Nanobody mutations against an Escherichia coli leucine rich repeat protein

The nanobody covers a surface made of a short helix, several neighbouring strands and loops near the target's N-terminus. All structures and binding effects described here are calculated, and none has been measured.

Target sequence: MLPTSQLRPSGTFYSNSAETSAGIKSEITPTQIEEARAIGRLYIKDCDIEYLPQLPNEITSVTIENCNNLTTLTGLPVNTQNLSVINCEKLQITDIPSTVKIYILN

Starting nanobody: QVQLQESGGGLVQAGDSLRLSCTTSGSTYSINGMGWFRQAPGEEREFGASINSGGYTYYADSVKGRFTISRDNAKNTVYLQMNSLKAEDTAVYYCAAFGGIDDDGRPEDDYWGQGTQVTVSS

Predicted starting complex, target first:
């Protein structure tokens, strides 16, 4: 079940983003991962996780925004096609296959 | 900008089949997948089925084995074949297009159709 009582047109539907209006979330839940698998996309926003959990290969598009404690992407799915990183201060983007289209934004 | 048009809803009896269609128009460059959701009166909208850009399909437990999602890329259309319909399948069915990443690398919103009513009488 989705965590909200209604679905919105914003990128927070199926809440692959770890955002709150009052604080920063500290984990990506199994439910959020299954929702990301279902839609093929994971969007993590405003989360203080230090690492990605191992993500299912059905997720081909990953967006990470304002995750300032995240340092590596070792959990990134092998079938990732698109990776967007927005304002992630500590994140080192290394050892990513050349087949991944990478966007680094601020 | 993506616009979604659902069709195929109606009134049927338990045990019947229906096929819903969802046709997309506009820019589809950033669509990461499509799916079907449903909402019964007084309930939260719930996931039914999805097909992502790589062709992976996923189903809620309540419809698995009875519903089949498929895609015709030449027609920009996603279908939901609903077999063995039950009264509890009565709902407004919404097509969704799951936003991906735009040309600048920023996430896009998801897009929703207006919904099509499916009513299953016993």
């Amino acid at each position: 079940m989705l965590p909200t009582s209604q679905l919105r047109p914003s990128g927070t539907f199926y809440s692959n983003s770890a955002e709150t209006s009052a604080g920063i979330k500290s984990e990506i839940t199994p439910t959020q991962i299954e929702e990301a698998r279902a839609i093929g996309r994971l969007y993590i926003k405003d989360c203080d996780i230090e690492y990605l959990p191992q993500l299912p290969n059905e997720i081909t598009s990953v967006t990470i925004e304002n995750c300032n404690n995240l340092t590596t992407l070792t959990g990134l799915p092998v079938n990732t096609q698109n990776l967007s990183v927005i304002n992630c201060e500590k994140l080192q983007i290394t050892d990513i296959p050349s087949t991944v289209k990478i966007y680094i934004l601020n | 900008q993506v616009q979604l048009q659902e069709s195929g809803g109606g009134l049927v009896q338990a045990g019947d089949s229906l096929r819903l269609s969802c046709t997309t128009s506009g820019s589809t460059y950033s669509i990461n997948g499509m799916g079907w959701f449903r909402q019964a009166p007084g309930e939260e909208r719930e996931f039914g089925a999805s097909i992502n850009s790589g062709g992976y399909t996923y189903y809620a437990d309540s419809v698995k084995g009875r519903f089949t999602i498929s895609r015709d890329n030449a027609k920009n259309t996603v279908y939901l074949q609903m077999n063995s319909l039950k009264a509890e399948d009565t709902a407004v069915y919404y097509c969704a297009a799951f936003g991906g990443i735009d040309d600048d690398g920023r996430p896009e919103d998801d897009y929703w159709g207006q919904g099509t009513q499916v009513t299953v009488s016993s």

Numbering runs sequentially along each chain, not by an antibody scheme. Mutated residues are the nanobody's, and the partners they touch are the target's. Each round is compared with the working design, the best so far.

Round 1. Q: CDR3's Phe98 rests against target Ile39. What does phenylalanine 98 to histidine do? A: It is predicted to be deleterious. The nanobody shifts, and His98 leaves Ile39 to touch Phe13 and hydrogen-bond with Arg41. The polar ring probably cannot replace the hydrophobic contact.

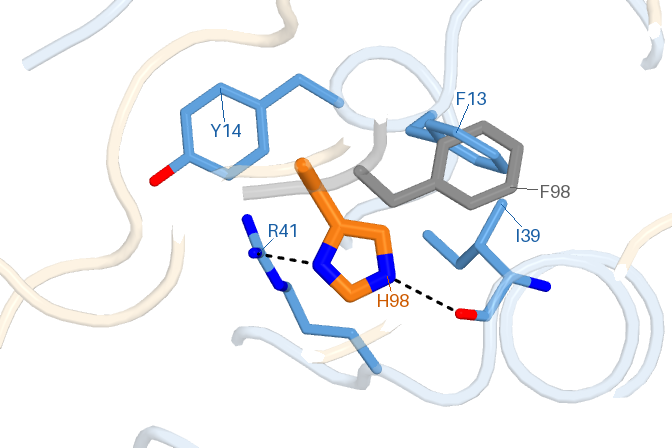
Phenylalanine 98 to histidine near Phe13, Ile39 and Arg41, with the old side chain gray, the new one orange and target residues blue. These views use one predicted model apiece and draw its polar contacts as dashes; the text follows the consensus of the predictions, so the two can differ.

Round 2. Q: CDR2's Tyr56 lies against target Arg37 and Glu58, while CDR3's Asp109 grazes Ser10. How do tyrosine 56 to phenylalanine and aspartate 109 to proline fare together? A: The modelled interface deteriorates sharply. No reliable binding arrangement emerges, and either mutation could be responsible.

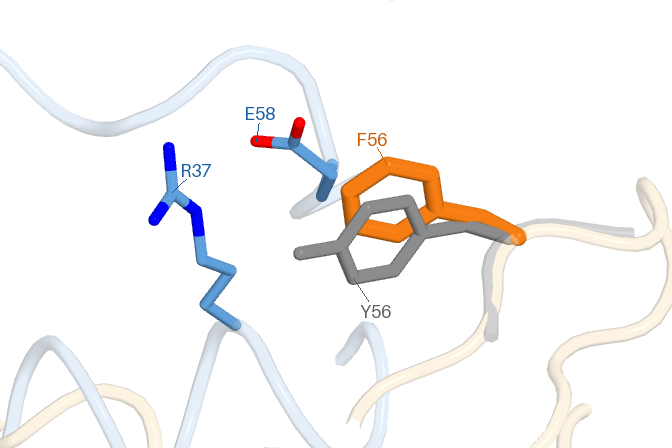
Tyrosine 56 to phenylalanine, overlaid on the earlier pose beside Arg37 and Glu58.

Round 3. Q: With the same starting contacts, what about tyrosine 56 to threonine plus aspartate 109 to proline? A: This pair is predicted to be strongly deleterious, again without a dependable pose. Suspicion falls on the shared proline.

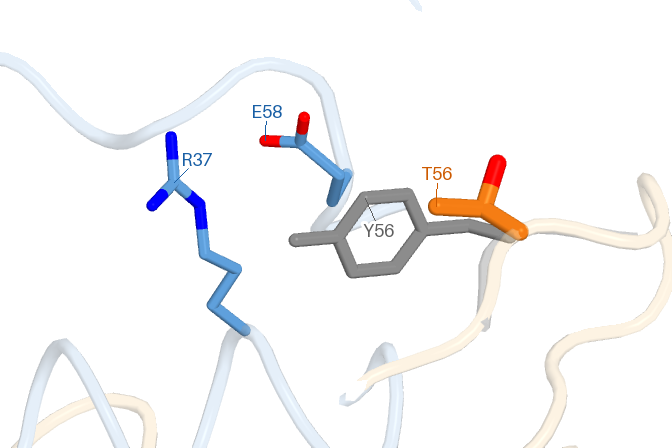
Tyrosine 56 to threonine, overlaid on the earlier pose beside Arg37 and Glu58.

Round 4. Q: The backbone of CDR3's Gly105 hydrogen-bonds to target Ser84. What follows from glycine 105 to lysine? A: The modelled interface deteriorates. Lys105 keeps the bond and touches target Tyr103 and Leu105, but the pose moves. Nanobody Arg106 trades Leu105 for Ile86 and a salt bridge with Glu65, while nanobody Tyr56 loses Arg37. Accommodating a long side chain may cost more than it gains.

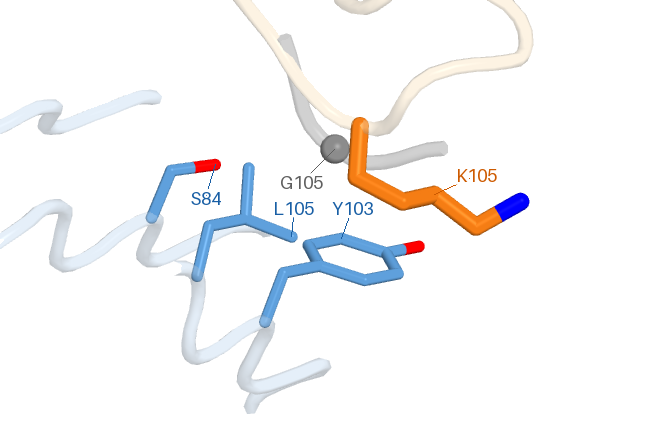
Glycine 105 to lysine near Ser84, Tyr103 and Leu105.

Round 5. Q: Asp109 only brushes target Ser10. What does aspartate 109 to proline do alone? A: It is predicted to be strongly deleterious, leaving no credible pose, and suffices to explain rounds 2 and 3. Proline removes a charge and restricts the backbone, which may distort CDR3.

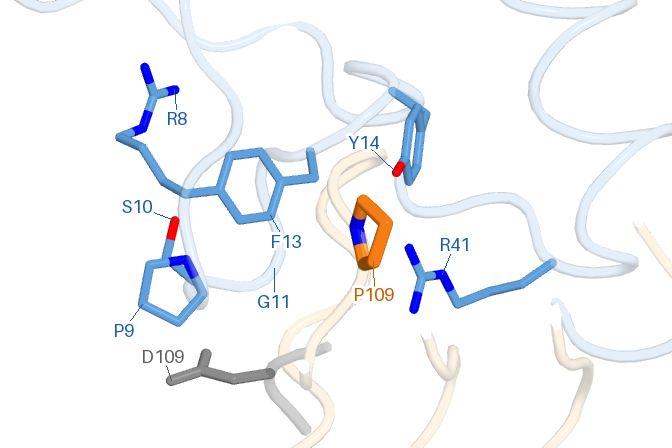
Aspartate 109 to proline, overlaid on the earlier pose near Arg8, Ser10 and Arg41.

Round 6. Q: CDR2's Asn52 hydrogen-bonds to the target's Glu58 backbone, and Tyr56 touches Arg37 and Glu58. What comes of asparagine 52 to threonine with tyrosine 56 to phenylalanine? A: The modelled interface improves, and both enter the working design. Thr52 only skims Arg37 through Gly40, while Phe56 keeps Glu58. These thinner contacts do not explain the gain, and neither mutation can be credited alone.

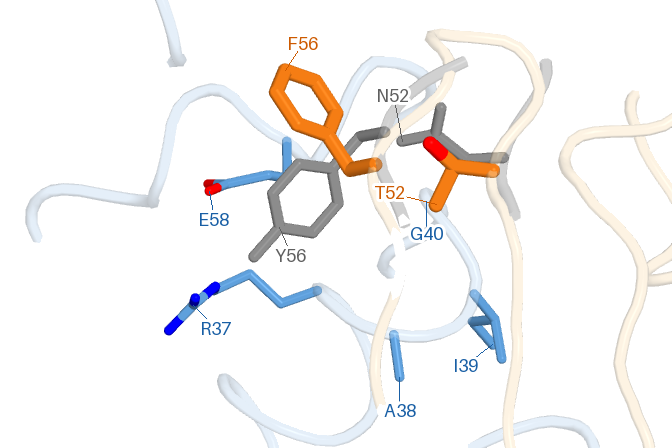
Asparagine 52 to threonine and tyrosine 56 to phenylalanine near Arg37, Gly40 and Glu58.

Round 7. Q: CDR3's Pro107 sits against target Tyr43 and Thr63. What is the effect of proline 107 to leucine? A: It is predicted to be neutral and is not kept. Leu107 holds Tyr43 and exchanges Thr63 for Arg41, apparently an even trade.

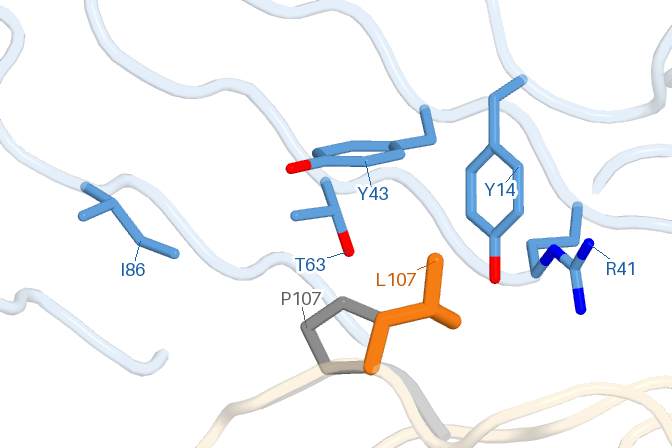
Proline 107 to leucine near Arg41, Tyr43 and Thr63.

Round 8. Q: In CDR2, Phe56 touches target Glu58, and Tyr58 covers Arg37 and Ala38. How do phenylalanine 56 to lysine and tyrosine 58 to leucine perform? A: The modelled interface deteriorates. Leu58 keeps both partners, but Lys56 finds no stable contact despite the nearby glutamate. The pose shifts, moving framework Phe37 from target Leu7 to Glu35. Losing either flat aromatic ring could be the cause.

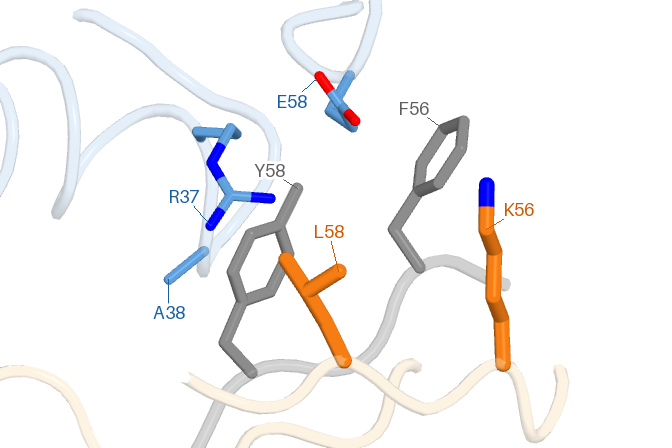
Phenylalanine 56 to lysine and tyrosine 58 to leucine near Arg37, Ala38 and Glu58.

Round 9. Q: Phe98 still leans on target Ile39. What happens with phenylalanine 98 to leucine? A: The prediction is deleterious. Leu98 retains Ile39, but the nanobody moves and its Phe37 loses Leu7. Together with the histidine result, this suggests that both shape and hydrophobicity matter here.

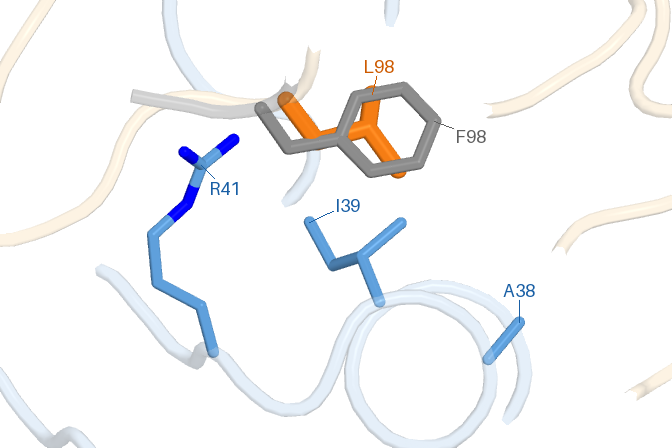
Phenylalanine 98 to leucine near Ala38, Ile39 and Arg41.

Round 10. Q: CDR3's Glu108 and Asp109 lightly touch target Arg41 and Thr12, respectively. What do glutamate 108 to leucine and aspartate 109 to valine bring? A: They are predicted to be strongly deleterious, and no trustworthy pose forms. Removing two negative charges near target arginines may be responsible, though their separate effects are unknown.

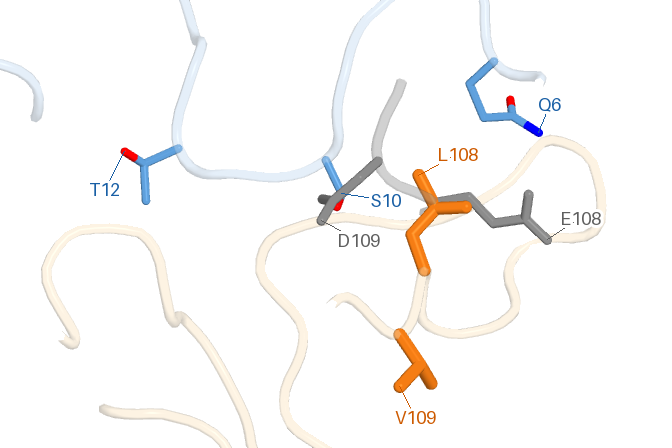
Glutamate 108 to leucine and aspartate 109 to valine near Gln6, Ser10 and Thr12.

Round 11. Q: CDR3's Asp104 grazes target Tyr103 and Leu105, and Pro107 meets Tyr43 and Thr63. How does aspartate 104 to serine combine with proline 107 to leucine? A: The pair is predicted to be beneficial and joins the working design. Ser104 stays peripheral, Leu107 touches Arg41 and Tyr43, and nanobody Phe37 loses Leu7. Since leucine alone is neutral, serine seems to contribute, by itself or in combination, perhaps by removing charge beside hydrophobic residues.

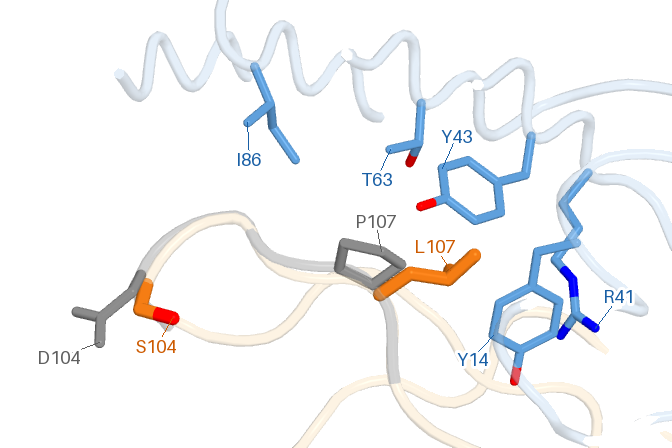
Aspartate 104 to serine and proline 107 to leucine, with Arg41, Tyr43 and Thr63.

Round 12. Q: Leu107 contacts target Arg41 and Tyr43, while CDR3's Asp110 hydrogen-bonds and packs with Tyr14 and forms a salt bridge with Arg41. What about leucine 107 to isoleucine with aspartate 110 to serine? A: The modelled interface deteriorates severely, with no convincing pose. Losing the salt bridge is a plausible cause, but the pair does not isolate it.

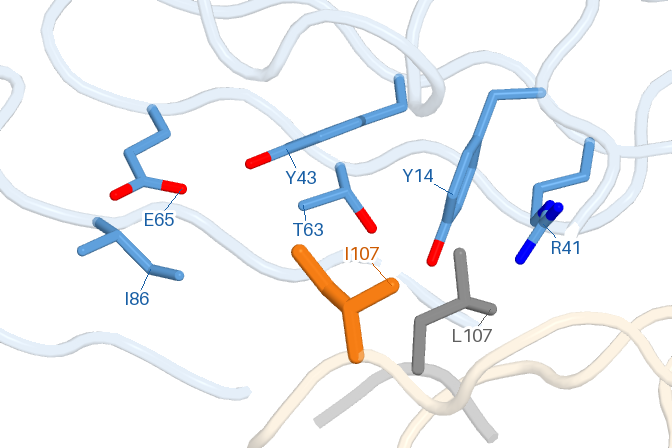
Leucine 107 to isoleucine near Arg41, Tyr43 and Thr63.

Round 13. Q: Phe56 touches target Glu58, and Phe98 touches Ile39. Where do phenylalanine 56 to tyrosine and phenylalanine 98 to tryptophan lead? A: They are predicted to be strongly deleterious. Tyr56 keeps Glu58, and Trp98 packs against Ile39 and Arg41 while hydrogen-bonding to the Ile39 backbone. Framework Phe37 and Phe47 also gain target Leu7 and Leu2. These added contacts leave the decline unexplained.

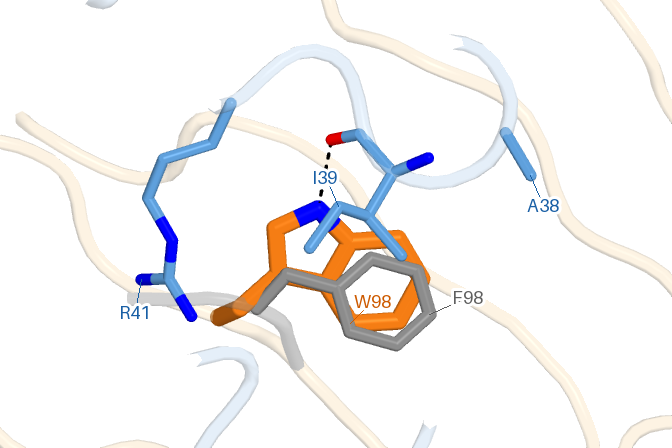
Phenylalanine 98 to tryptophan near Ala38, Ile39 and Arg41.

Round 14. Q: Phe56 rests on target Glu58, and Ser104 skims Tyr103 and Leu105. What results from phenylalanine 56 to leucine plus serine 104 to alanine? A: The modelled interface deteriorates greatly. Both residues keep their partners, but the pose changes. The lost ring or the lost hydroxyl might matter, and the contacts cannot say which.

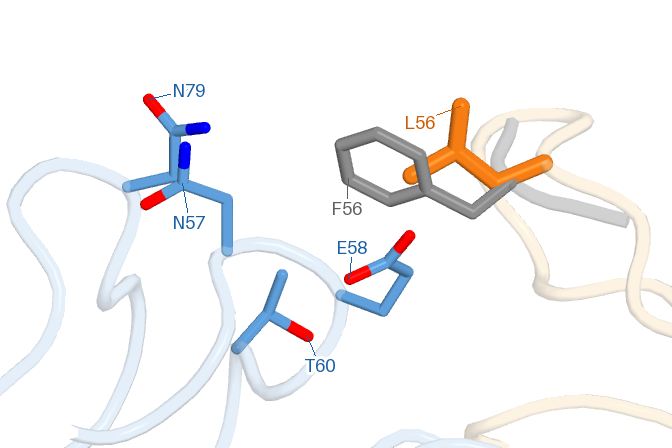
Phenylalanine 56 to leucine near Asn57, Glu58 and Thr60.

Round 15. Q: Thr52 makes only glancing contact with target Ile39 and Gly40. What does threonine 52 to glutamine change? A: It is predicted to be beneficial and enters the working design. Gln52 hydrogen-bonds to the backbones of Arg37 and Glu58 and packs against Ile39 and Gly40. The pose adjusts, and nanobody Asp109 gains a salt bridge with Arg8. Glutamine's longer reach probably lets its amide bridge two backbone segments.

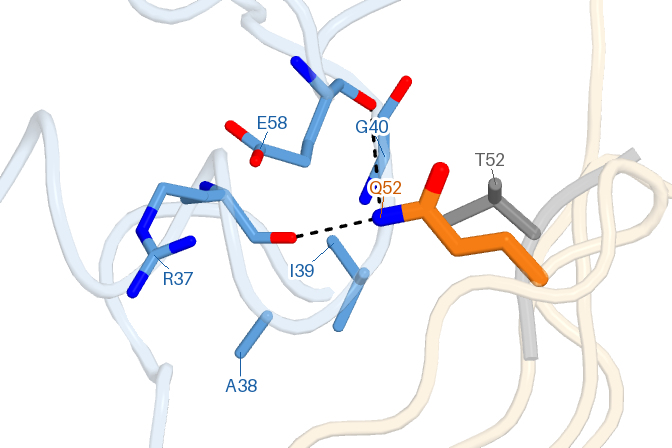
Threonine 52 to glutamine near Arg37, Ile39, Gly40 and Glu58.

Round 16. Q: Leu107 now touches target Arg8, Arg41 and Tyr43. How does leucine 107 to isoleucine fare alone? A: The modelled interface deteriorates. Ile107 swaps Arg8 for Thr63, and CDR1's Asn32 loses its hydrogen bond to the Ile39 backbone. Branching closer to the backbone may seat the loop less well.

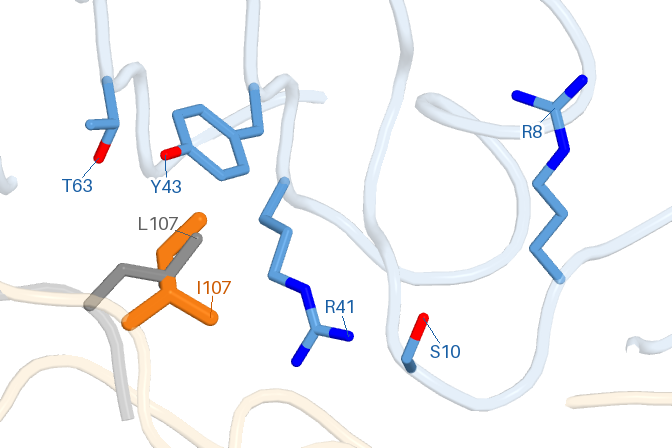
Leucine 107 to isoleucine near Arg8, Arg41, Tyr43 and Thr63.

Round 17. Q: Tyr58 hydrogen-bonds to target Glu34 and packs against it, Arg37 and Ala38, while Asp109 pairs with Arg8 and touches Ser10. What do tyrosine 58 to phenylalanine and aspartate 109 to proline do? A: They are predicted to be strongly deleterious, yielding no reliable pose. Proline alone has this effect in round 5, so the value of the tyrosine hydroxyl remains unknown.

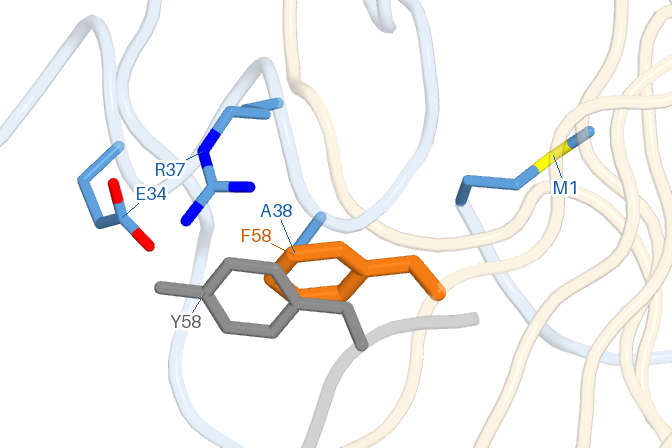
Tyrosine 58 to phenylalanine near Glu34, Arg37 and Ala38.

The best design comes from round 15 and carries Gln52, Phe56, Ser104 and Leu107. It is predicted to be far better than the start, with moderate confidence in its modelled interface.

Final nanobody: QVQLQESGGGLVQAGDSLRLSCTTSGSTYSINGMGWFRQAPGEEREFGASIQSGGFTYYADSVKGRFTISRDNAKNTVYLQMNSLKAEDTAVYYCAAFGGIDDSGRLEDDYWGQGTQVTVSS

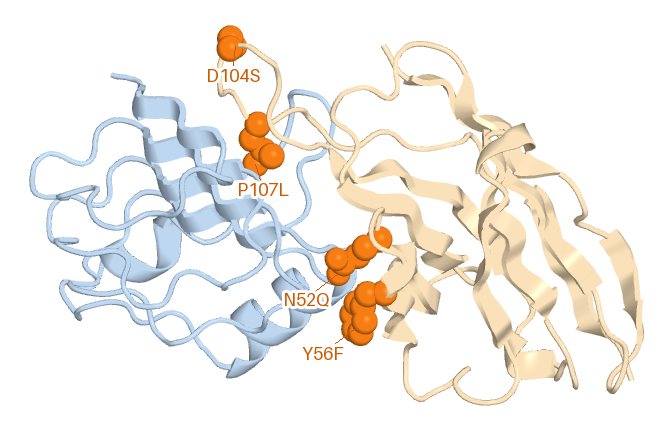
The final complex, with the target pale blue, the nanobody pale orange and mutated side chains as orange spheres.

Against the target's helix and nearby loops, the predictions favor nanobody glutamine at 52 for backbone hydrogen bonds and phenylalanine at 98 for Ile39. Aromatic residues at 56 and 58 are also favored, though their replacements appear only in pairs. Nanobody Asn32 and Ser50 add backbone-directed bonds, while framework Phe37, Phe47 and Trp112 cover target Leu7 and Ala38.

In CDR3, the predictions favor aspartates at 109 and 110 facing target Arg8 and Arg41, glycine at 105 bonding to Ser84, and serine at 104 combined with leucine at 107, which packs against Tyr43. They disfavor proline at 109, histidine or leucine at 98, lysine at 105, isoleucine at 107, and the paired mutations that strip acidic residues from positions 108 to 110.